Interviewer: The target is the exodeoxyribonuclease 7 small subunit from Phoenicibacter congonensis: MAEEKETKTFNELYASLEEVINKLEAGNLELEQSLNEYSKGVKIVAELQSKLDASEVMIKELAGEIDKDTDSGSSTISHS

The starting nanobody, numbered sequentially, is: EVQLVESGGGLVQAGGSLRLSCVASGINIDDDVLAWYRQPPGNERDWVATIGDYTIDYADSVKGRFTVSRDNAKNTLYLQMNSLEPEDTATYYCWDYLNRIWGQGTLVTVSS

Co-folded model of the target and the binder:
């Protein structure tokens, strides 16, 4: 019953957004085509935001596990 | 003006099923990016599922049990919830990423 559509990863969505931006920046589109590409881009950004929201939930759970493990501090670990 | 109205919440026993509805007005849901979130009692609002042009995604905690879908004729977003667990107890909200609008929420209580 429920059909699982092929869903894009964050990186695939980001690549799709780059394609939209490249088309708009090229300056070859007529007005109607440009509005359609812009609308497509806005939807891709929304879907990217959704993936970030999902990752934020996972990151908060992981951060909670680390804090629970004694607040050992980690300033020396995260230097790059 | 854009409005989202959830319904279908209620009390259900563990292992049961519910279907939530989110009726939209002022938009066409096929041209939108929509999500379900839930807020367990005393906790933050957490992402559950998203449906858009490229994405149908589920939180790991609900994958395989919940299905998000859209009905264009009724301009309605659905969340089919199967194999419900007490941990699914929450107020469920629909969210519109393009218009940045929440619904009012519908309460789901899953008893053991």
């Amino acid at each position: 019953m429920a059909e699982e559509k092929e869903t894009k990863t964050f990186n695939e969505l980001y690549a799709s957004l780059e394609e939209v931006i490249n088309k708009l920046e090229a300056g070859n589109l007529e007005l109607e085509q440009s509005l359609n590409e812009y609308s497509k881009g806005v939807k891709i950004v929304a879907e990217l935001q959704s993936k970030l929201d999902a990752s934020e939930v996972m990151i908060k759970e992981l951060a909670g596990e680390i804090d629970k493990d004694t607040d050992s501090g980690s300033s020396t670990i995260s230097h790059s | 003006e854009v409005q989202l109205v959830e319904s279908g919440g209620g009390l259900v026993q563990a292992g049961g099923s519910l279907r939530l509805s989110c009726v939209a007005s002022g938009i066409n849901i096929d041209d939108d990016v929509l999500a379900w979130y839930r807020q367990p009692p005393g906790n933050e609002r957490d992402w559950v599922a998203t449906i858009g042009d490229y994405t149908i995604d589920y939180a790991d905690s609900v994958k395989g049990r919940f299905t998000v879908s859209r009905d264009n004729a009724k301009n309605t977003l659905y969340l089919q919830m199967n194999s419900l667990e007490p941990e699914d107890t929450a107020t469920y909200y629909c969210w519109d990423y393009l218009n940045r609008i929440w619904g009012q929420g519908t309460l789901v209580t899953v008893s053991s």

Designer: The structures are computed, so every effect on binding is a prediction, not a measurement.

Interviewer: The first trial edits the binder with p.Gly52His and p.Thr55Glu. Gly52 grazes target Glu47, and Thr55 hydrogen-bonds to it. What happens?

Designer: The pair is predicted to be very harmful, leaving no reliable binding pose. Histidine may crowd the site, and glutamate may repel target Glu47. The starting design remains the parent sequence.

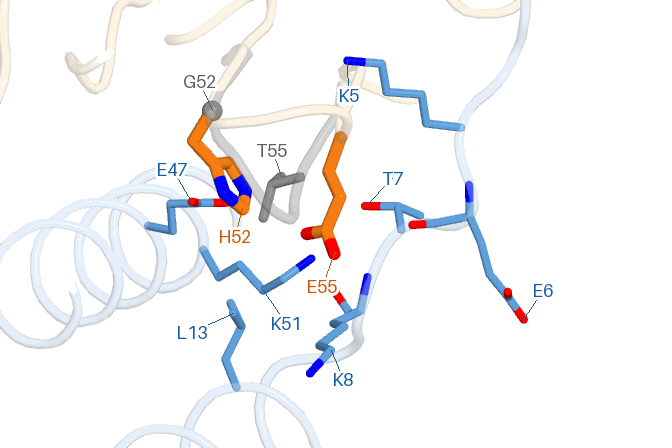
Edits p.Gly52His and p.Thr55Glu are overlaid on the parent pose near target Glu47, with old side chains gray, new ones orange and target residues blue. Here and below, any dashes link polar atoms that lie close in one sampled model; some don't hold up in repeat predictions, and the text doesn't count them.

Interviewer: What about p.Tyr97Phe and p.Leu98Glu? Tyr97 touches target Gln49 and Ser50 and hydrogen-bonds to target Asp53; Leu98 rests against target Val42 and Lys43.

Designer: They are predicted to be harmful. Glu98 gains a salt bridge to target Lys43, but that probably cannot repay the lost leucine packing and tyrosine hydrogen bond.

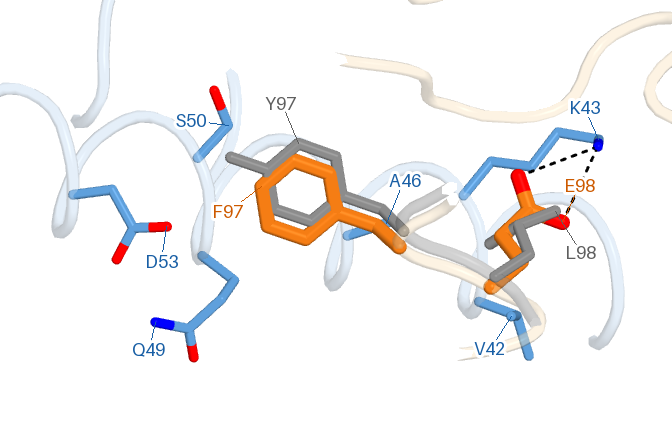
Edits p.Tyr97Phe and p.Leu98Glu appear with target Val42, Lys43 and Asp53.

Interviewer: And p.Thr50Gly with p.Gly52Tyr? Thr50 packs against and hydrogen-bonds to target Ser50, while Gly52 lies beside target Glu47.

Designer: The prediction is strongly harmful, and no convincing complex forms. Glycine removes the bonding hydroxyl, and tyrosine may be too bulky for position 52.

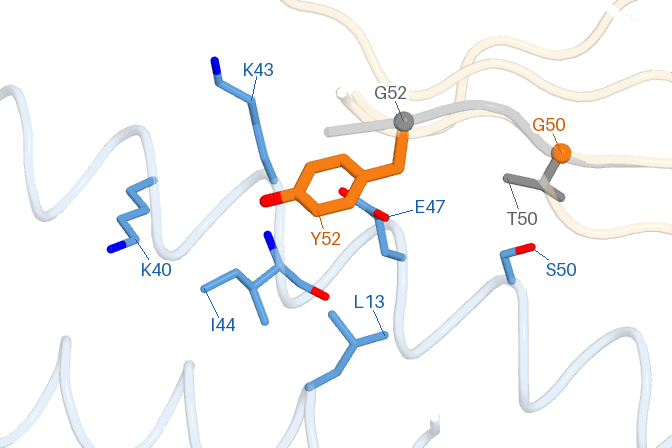
Edits p.Thr50Gly and p.Gly52Tyr are overlaid on the parent pose near target Glu47 and Ser50.

Interviewer: In CDR3, Leu98 contacts target Val42 and Lys43, while Asn99 has no lasting partner. How do p.Leu98Ile and p.Asn99Ala fare?

Designer: They are predicted to be harmless but bring no gain, so the parent sequence stays. Ile98 keeps both contacts and adds target Ala46, suggesting that a similar hydrophobic side chain serves equally well.

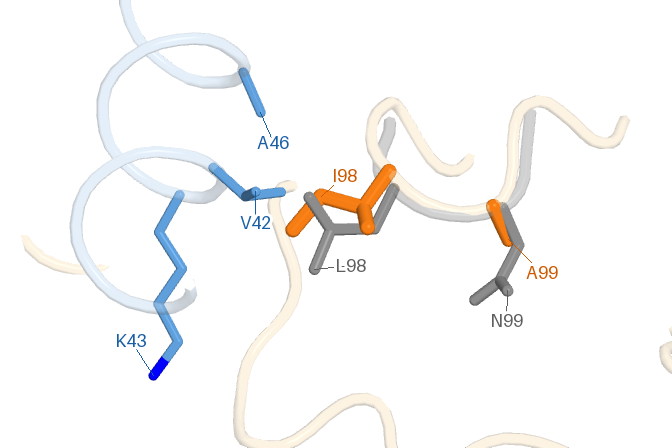
Edits p.Leu98Ile and p.Asn99Ala appear with target Val42, Lys43 and Ala46.

Interviewer: What happens with p.Thr50Pro and p.Tyr97Ser? Thr50 hydrogen-bonds to target Ser50, while Tyr97 lies against target Gln49 and Ser50 and bonds to target Asp53.

Designer: These edits are predicted to be very harmful, and the binder has no reliable placement. Proline lacks threonine's hydroxyl and may distort the backbone, while serine is probably too short to replace tyrosine's contacts.

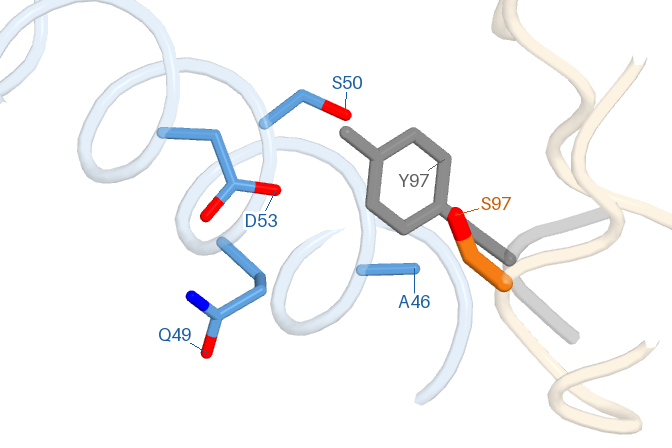
Edit p.Tyr97Ser appears with target Ala46, Gln49, Ser50 and Asp53.

Interviewer: Suppose p.Leu98Ile comes with p.Thr55Ile, replacing the leucine against target Val42 and Lys43 and the threonine bonded to target Glu47?

Designer: This is predicted to be helpful, and both edits enter the parent sequence. Ile55 trades a side-chain hydrogen bond for packing against target Leu13 and Glu47, keeping the backbone bond. Ile98 retains leucine's contacts, so the new hydrophobic packing at 55 is the likelier explanation, though it is not tested alone.

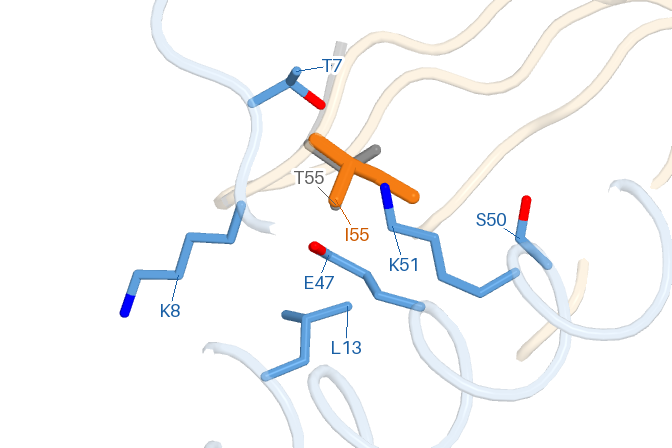
Edit p.Thr55Ile appears with target Leu13 and Glu47.

Interviewer: Take p.Thr50Ile and p.Tyr54Arg. Thr50 bonds to target Ser50; Tyr54 lies against target Lys8, Leu13, Ile44 and Glu47.

Designer: Together they are predicted to be very harmful. Arg54 keeps those contacts and adds a salt bridge to target Glu47. Ile50 still touches target Ser50 but cannot hydrogen-bond to it, which may be the costly part.

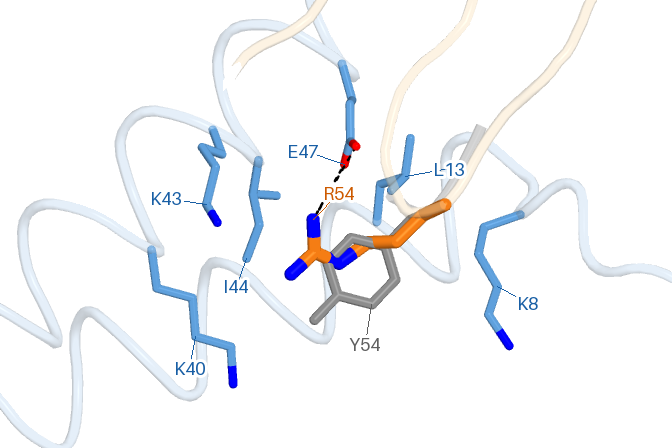
Edit p.Tyr54Arg is shown among target Lys8, Leu13, Ile44 and Glu47.

Interviewer: What of p.Thr50Gln and p.Asp53His? Thr50 meets target Ser50, and binder Asp53 forms a salt bridge with target Lys43.

Designer: They are predicted to be severely harmful, with no dependable pose. Glutamine may be too long to reproduce threonine's bond, and histidine removes the negative charge facing the lysine.

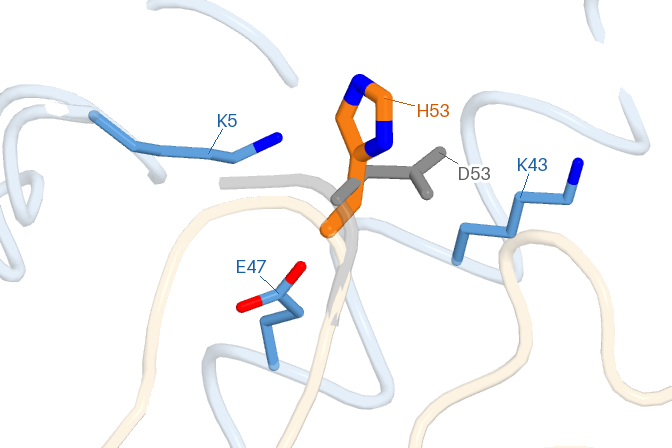
Edit p.Asp53His appears with target Lys43 and Glu47.

Interviewer: Then come p.Asp53Gly and p.Tyr97Val. Binder Asp53 pairs with target Lys43, while Tyr97 covers target Ala46, Gln49 and Ser50 and bonds to target Asp53.

Designer: The predicted effect is very harmful. Gly53 loses the salt bridge, Val97 reaches only target Ala46, and binder Tyr37 loses its bond to target Asp53. The smaller side chains probably leave the target helix poorly held.

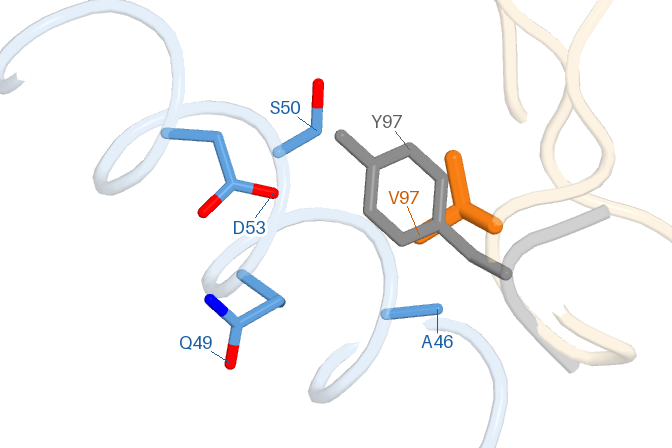
Edit p.Tyr97Val is shown beside target Ala46, Gln49, Ser50 and Asp53.

Interviewer: How about p.Asp31Ser and p.Thr50Ile? Asp31 only brushes target Lys43, and Thr50 has its bond to target Ser50.

Designer: That trial is predicted to be highly harmful, and no credible pose emerges. Every replacement of Thr50 so far accompanies a large setback, which suggests its small, hydroxyl-bearing side chain matters, although another edit is always present.

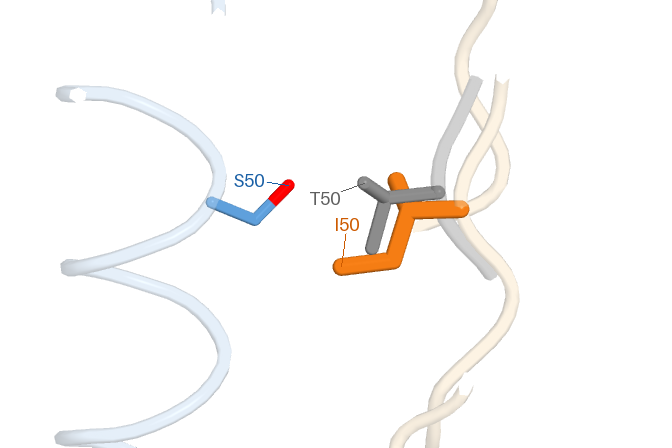
Edit p.Thr50Ile appears with target Ser50.

Interviewer: And p.Asp31Leu with p.Ile55Thr? Asp31 skims target Lys43, while Ile55 packs against target Leu13 and Glu47.

Designer: These are predicted to be harmful. Leu31 still hardly reaches the target, and Thr55 regains its hydrogen bond to target Glu47 but gives up the packing. That supports the idea that hydrophobic contact is worth more here.

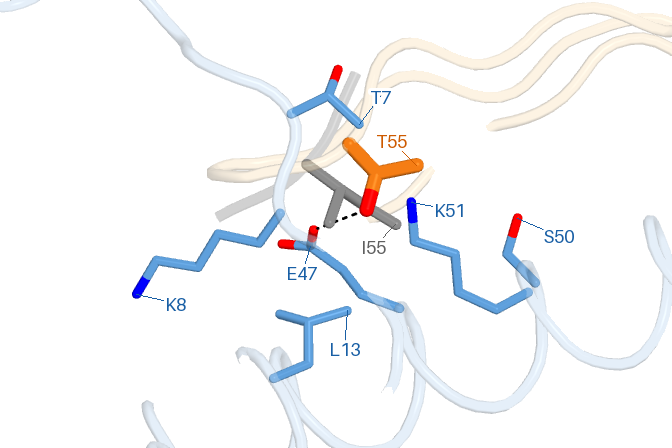
Edit p.Ile55Thr is shown near target Leu13 and Glu47.

Interviewer: What do p.Ile55Ser and p.Tyr97Phe do, given Ile55's contact with target Leu13 and Tyr97's bond to target Asp53?

Designer: They come out as very harmful in the prediction. Ser55 touches target Thr7 and bonds to target Glu47 but leaves Leu13. Phe97 keeps the ring packing without the hydrogen bond. The two losses may add up.

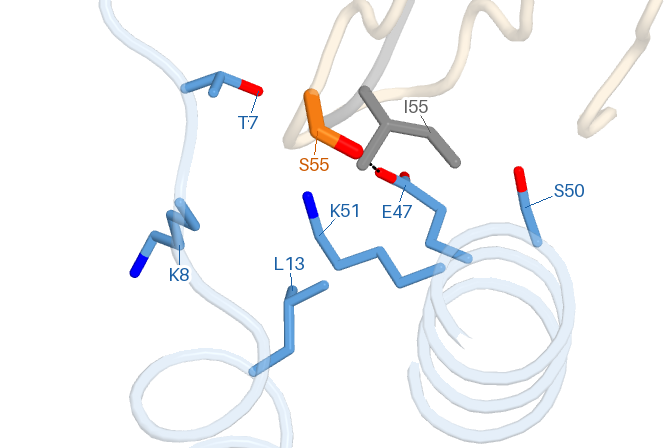
Edit p.Ile55Ser appears with target Thr7, Leu13 and Glu47.

Interviewer: Consider p.Gly52Ala and p.Ile56Leu. Gly52 grazes target Glu47; Ile56 touches target Lys5 and has a backbone hydrogen bond with target Thr7.

Designer: They are predicted to be harmless, about level with the parent sequence, and are not kept. Ala52 packs against target Glu47, Leu56 loses isoleucine's interactions, and binder Ile55 shifts from target Leu13 to Lys51. Gains and losses may cancel, and a methyl group seems to fit at 52.

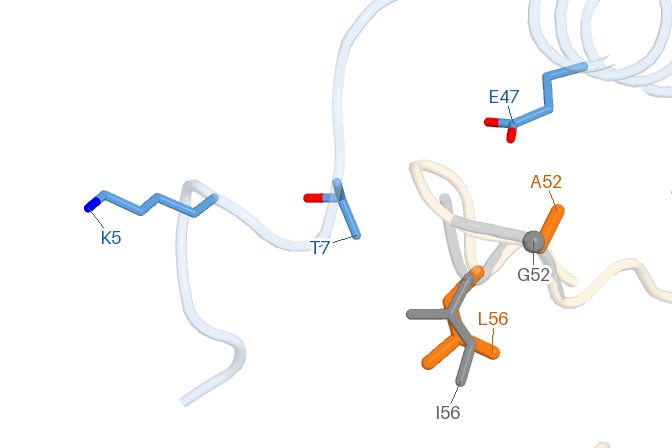
Edits p.Gly52Ala and p.Ile56Leu appear with target Lys5, Thr7 and Glu47.

Interviewer: What about p.Ile55Arg and p.Ile56Asn? The first isoleucine meets target Leu13 and Glu47, the second target Lys5 and Thr7.

Designer: The combination is predicted to be harmful. Arg55 contacts target Glu6 and Thr7 instead, Asn56 makes little contact, and binder Tyr54 loses its backbone bonds with target Lys8 and Glu47. CDR2 apparently settles into a less favorable arrangement.

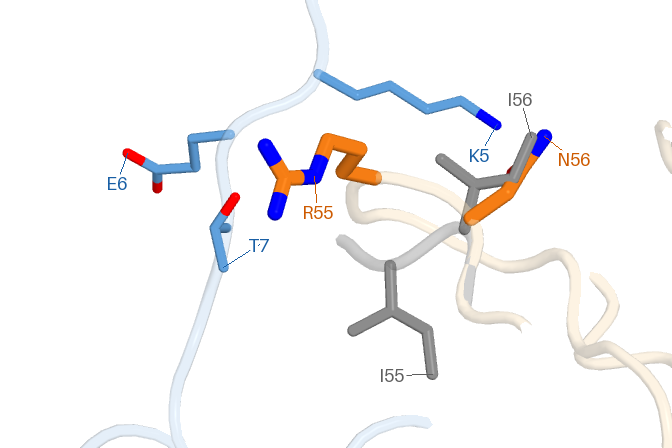
Edits p.Ile55Arg and p.Ile56Asn appear near target Lys5, Glu6 and Thr7, with the old binder overlaid on the new pose.

Interviewer: And p.Asp32Glu with p.Tyr54Arg? Asp32 has no stable target contact, while Tyr54 sits against target Lys8, Leu13, Ile44 and Glu47.

Designer: This pair is predicted to be helpful and joins the parent sequence. Arg54 preserves the packing and adds a salt bridge to target Glu47, despite the like charge of target Lys40 nearby. Glu32 finds no steady partner, so arginine is the more plausible contributor, though neither edit is isolated. Its earlier setback may therefore reflect the accompanying p.Thr50Ile.

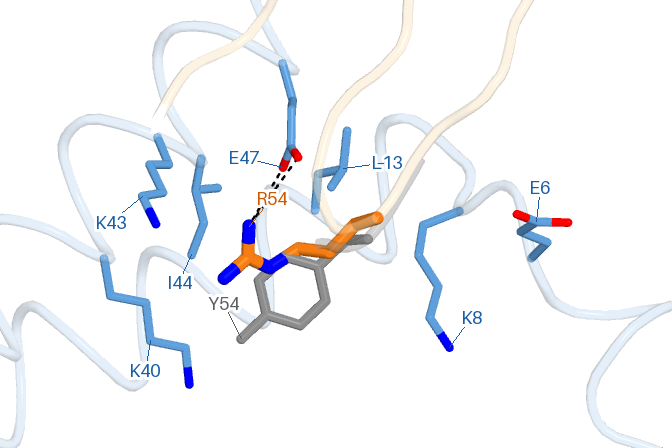
Edit p.Tyr54Arg appears with target Leu13, Lys40, Ile44 and Glu47.

Interviewer: How do p.Ile55Lys and p.Tyr97His fare? Ile55 touches target Leu13 and Glu47; Tyr97 lies along the target helix and bonds to its Asp53.

Designer: They are predicted to be very harmful, with no trustworthy pose. Lysine probably suits the hydrophobic contact poorly, and histidine may not match tyrosine's reach.

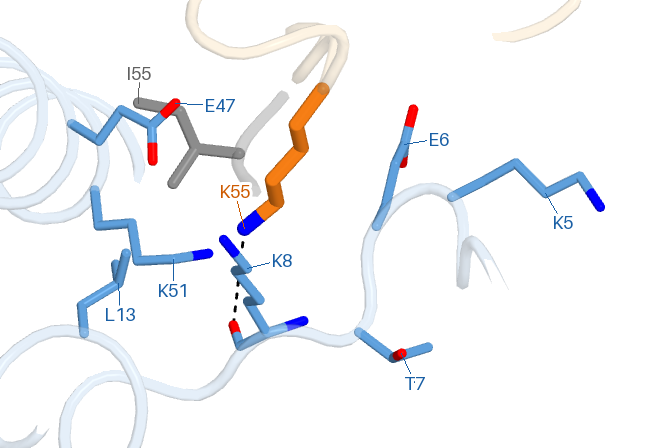
Edit p.Ile55Lys is shown with target Lys8, Leu13 and Glu47.

Interviewer: Which design is best overall?

Designer: It carries p.Asp32Glu, p.Tyr54Arg, p.Thr55Ile and p.Leu98Ile, and is predicted to be far better than the start, with a confidently modeled interface: EVQLVESGGGLVQAGGSLRLSCVASGINIDDEVLAWYRQPPGNERDWVATIGDRIIDYADSVKGRFTVSRDNAKNTLYLQMNSLEPEDTATYYCWDYINRIWGQGTLVTVSS

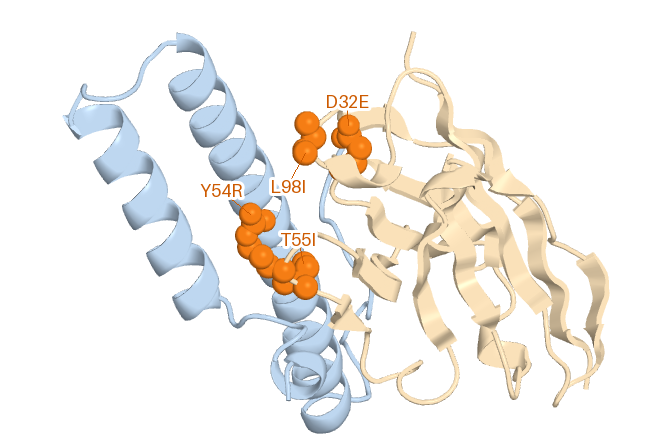
The final complex shows the target in pale blue, the binder in pale orange and the changed side chains as orange spheres.

Interviewer: What does this target want from a binder?

Designer: The predictions favor a CDR2 that combines packing with well-placed polar groups. Binder Thr50 offers a hydroxyl to target Ser50, Arg54 pairs a long, positive side chain with target Glu47, and hydrophobic Ile55 covers target Leu13. Binder Asp31 and Asp53 pair with target Lys43, and binder Asp57 with target Lys51. Elsewhere, they favor binder Tyr37 and Tyr97 bonding to target Asp53, binder Trp47 lying against the same helix, and leucine or isoleucine at 98 against target Val42 and Lys43.

With the caution that the edits come in pairs, the predictions argue against replacing binder Thr50 or Asp53, putting bulk at 52, making 55 polar or charged, or giving up the ring or hydroxyl of Tyr97.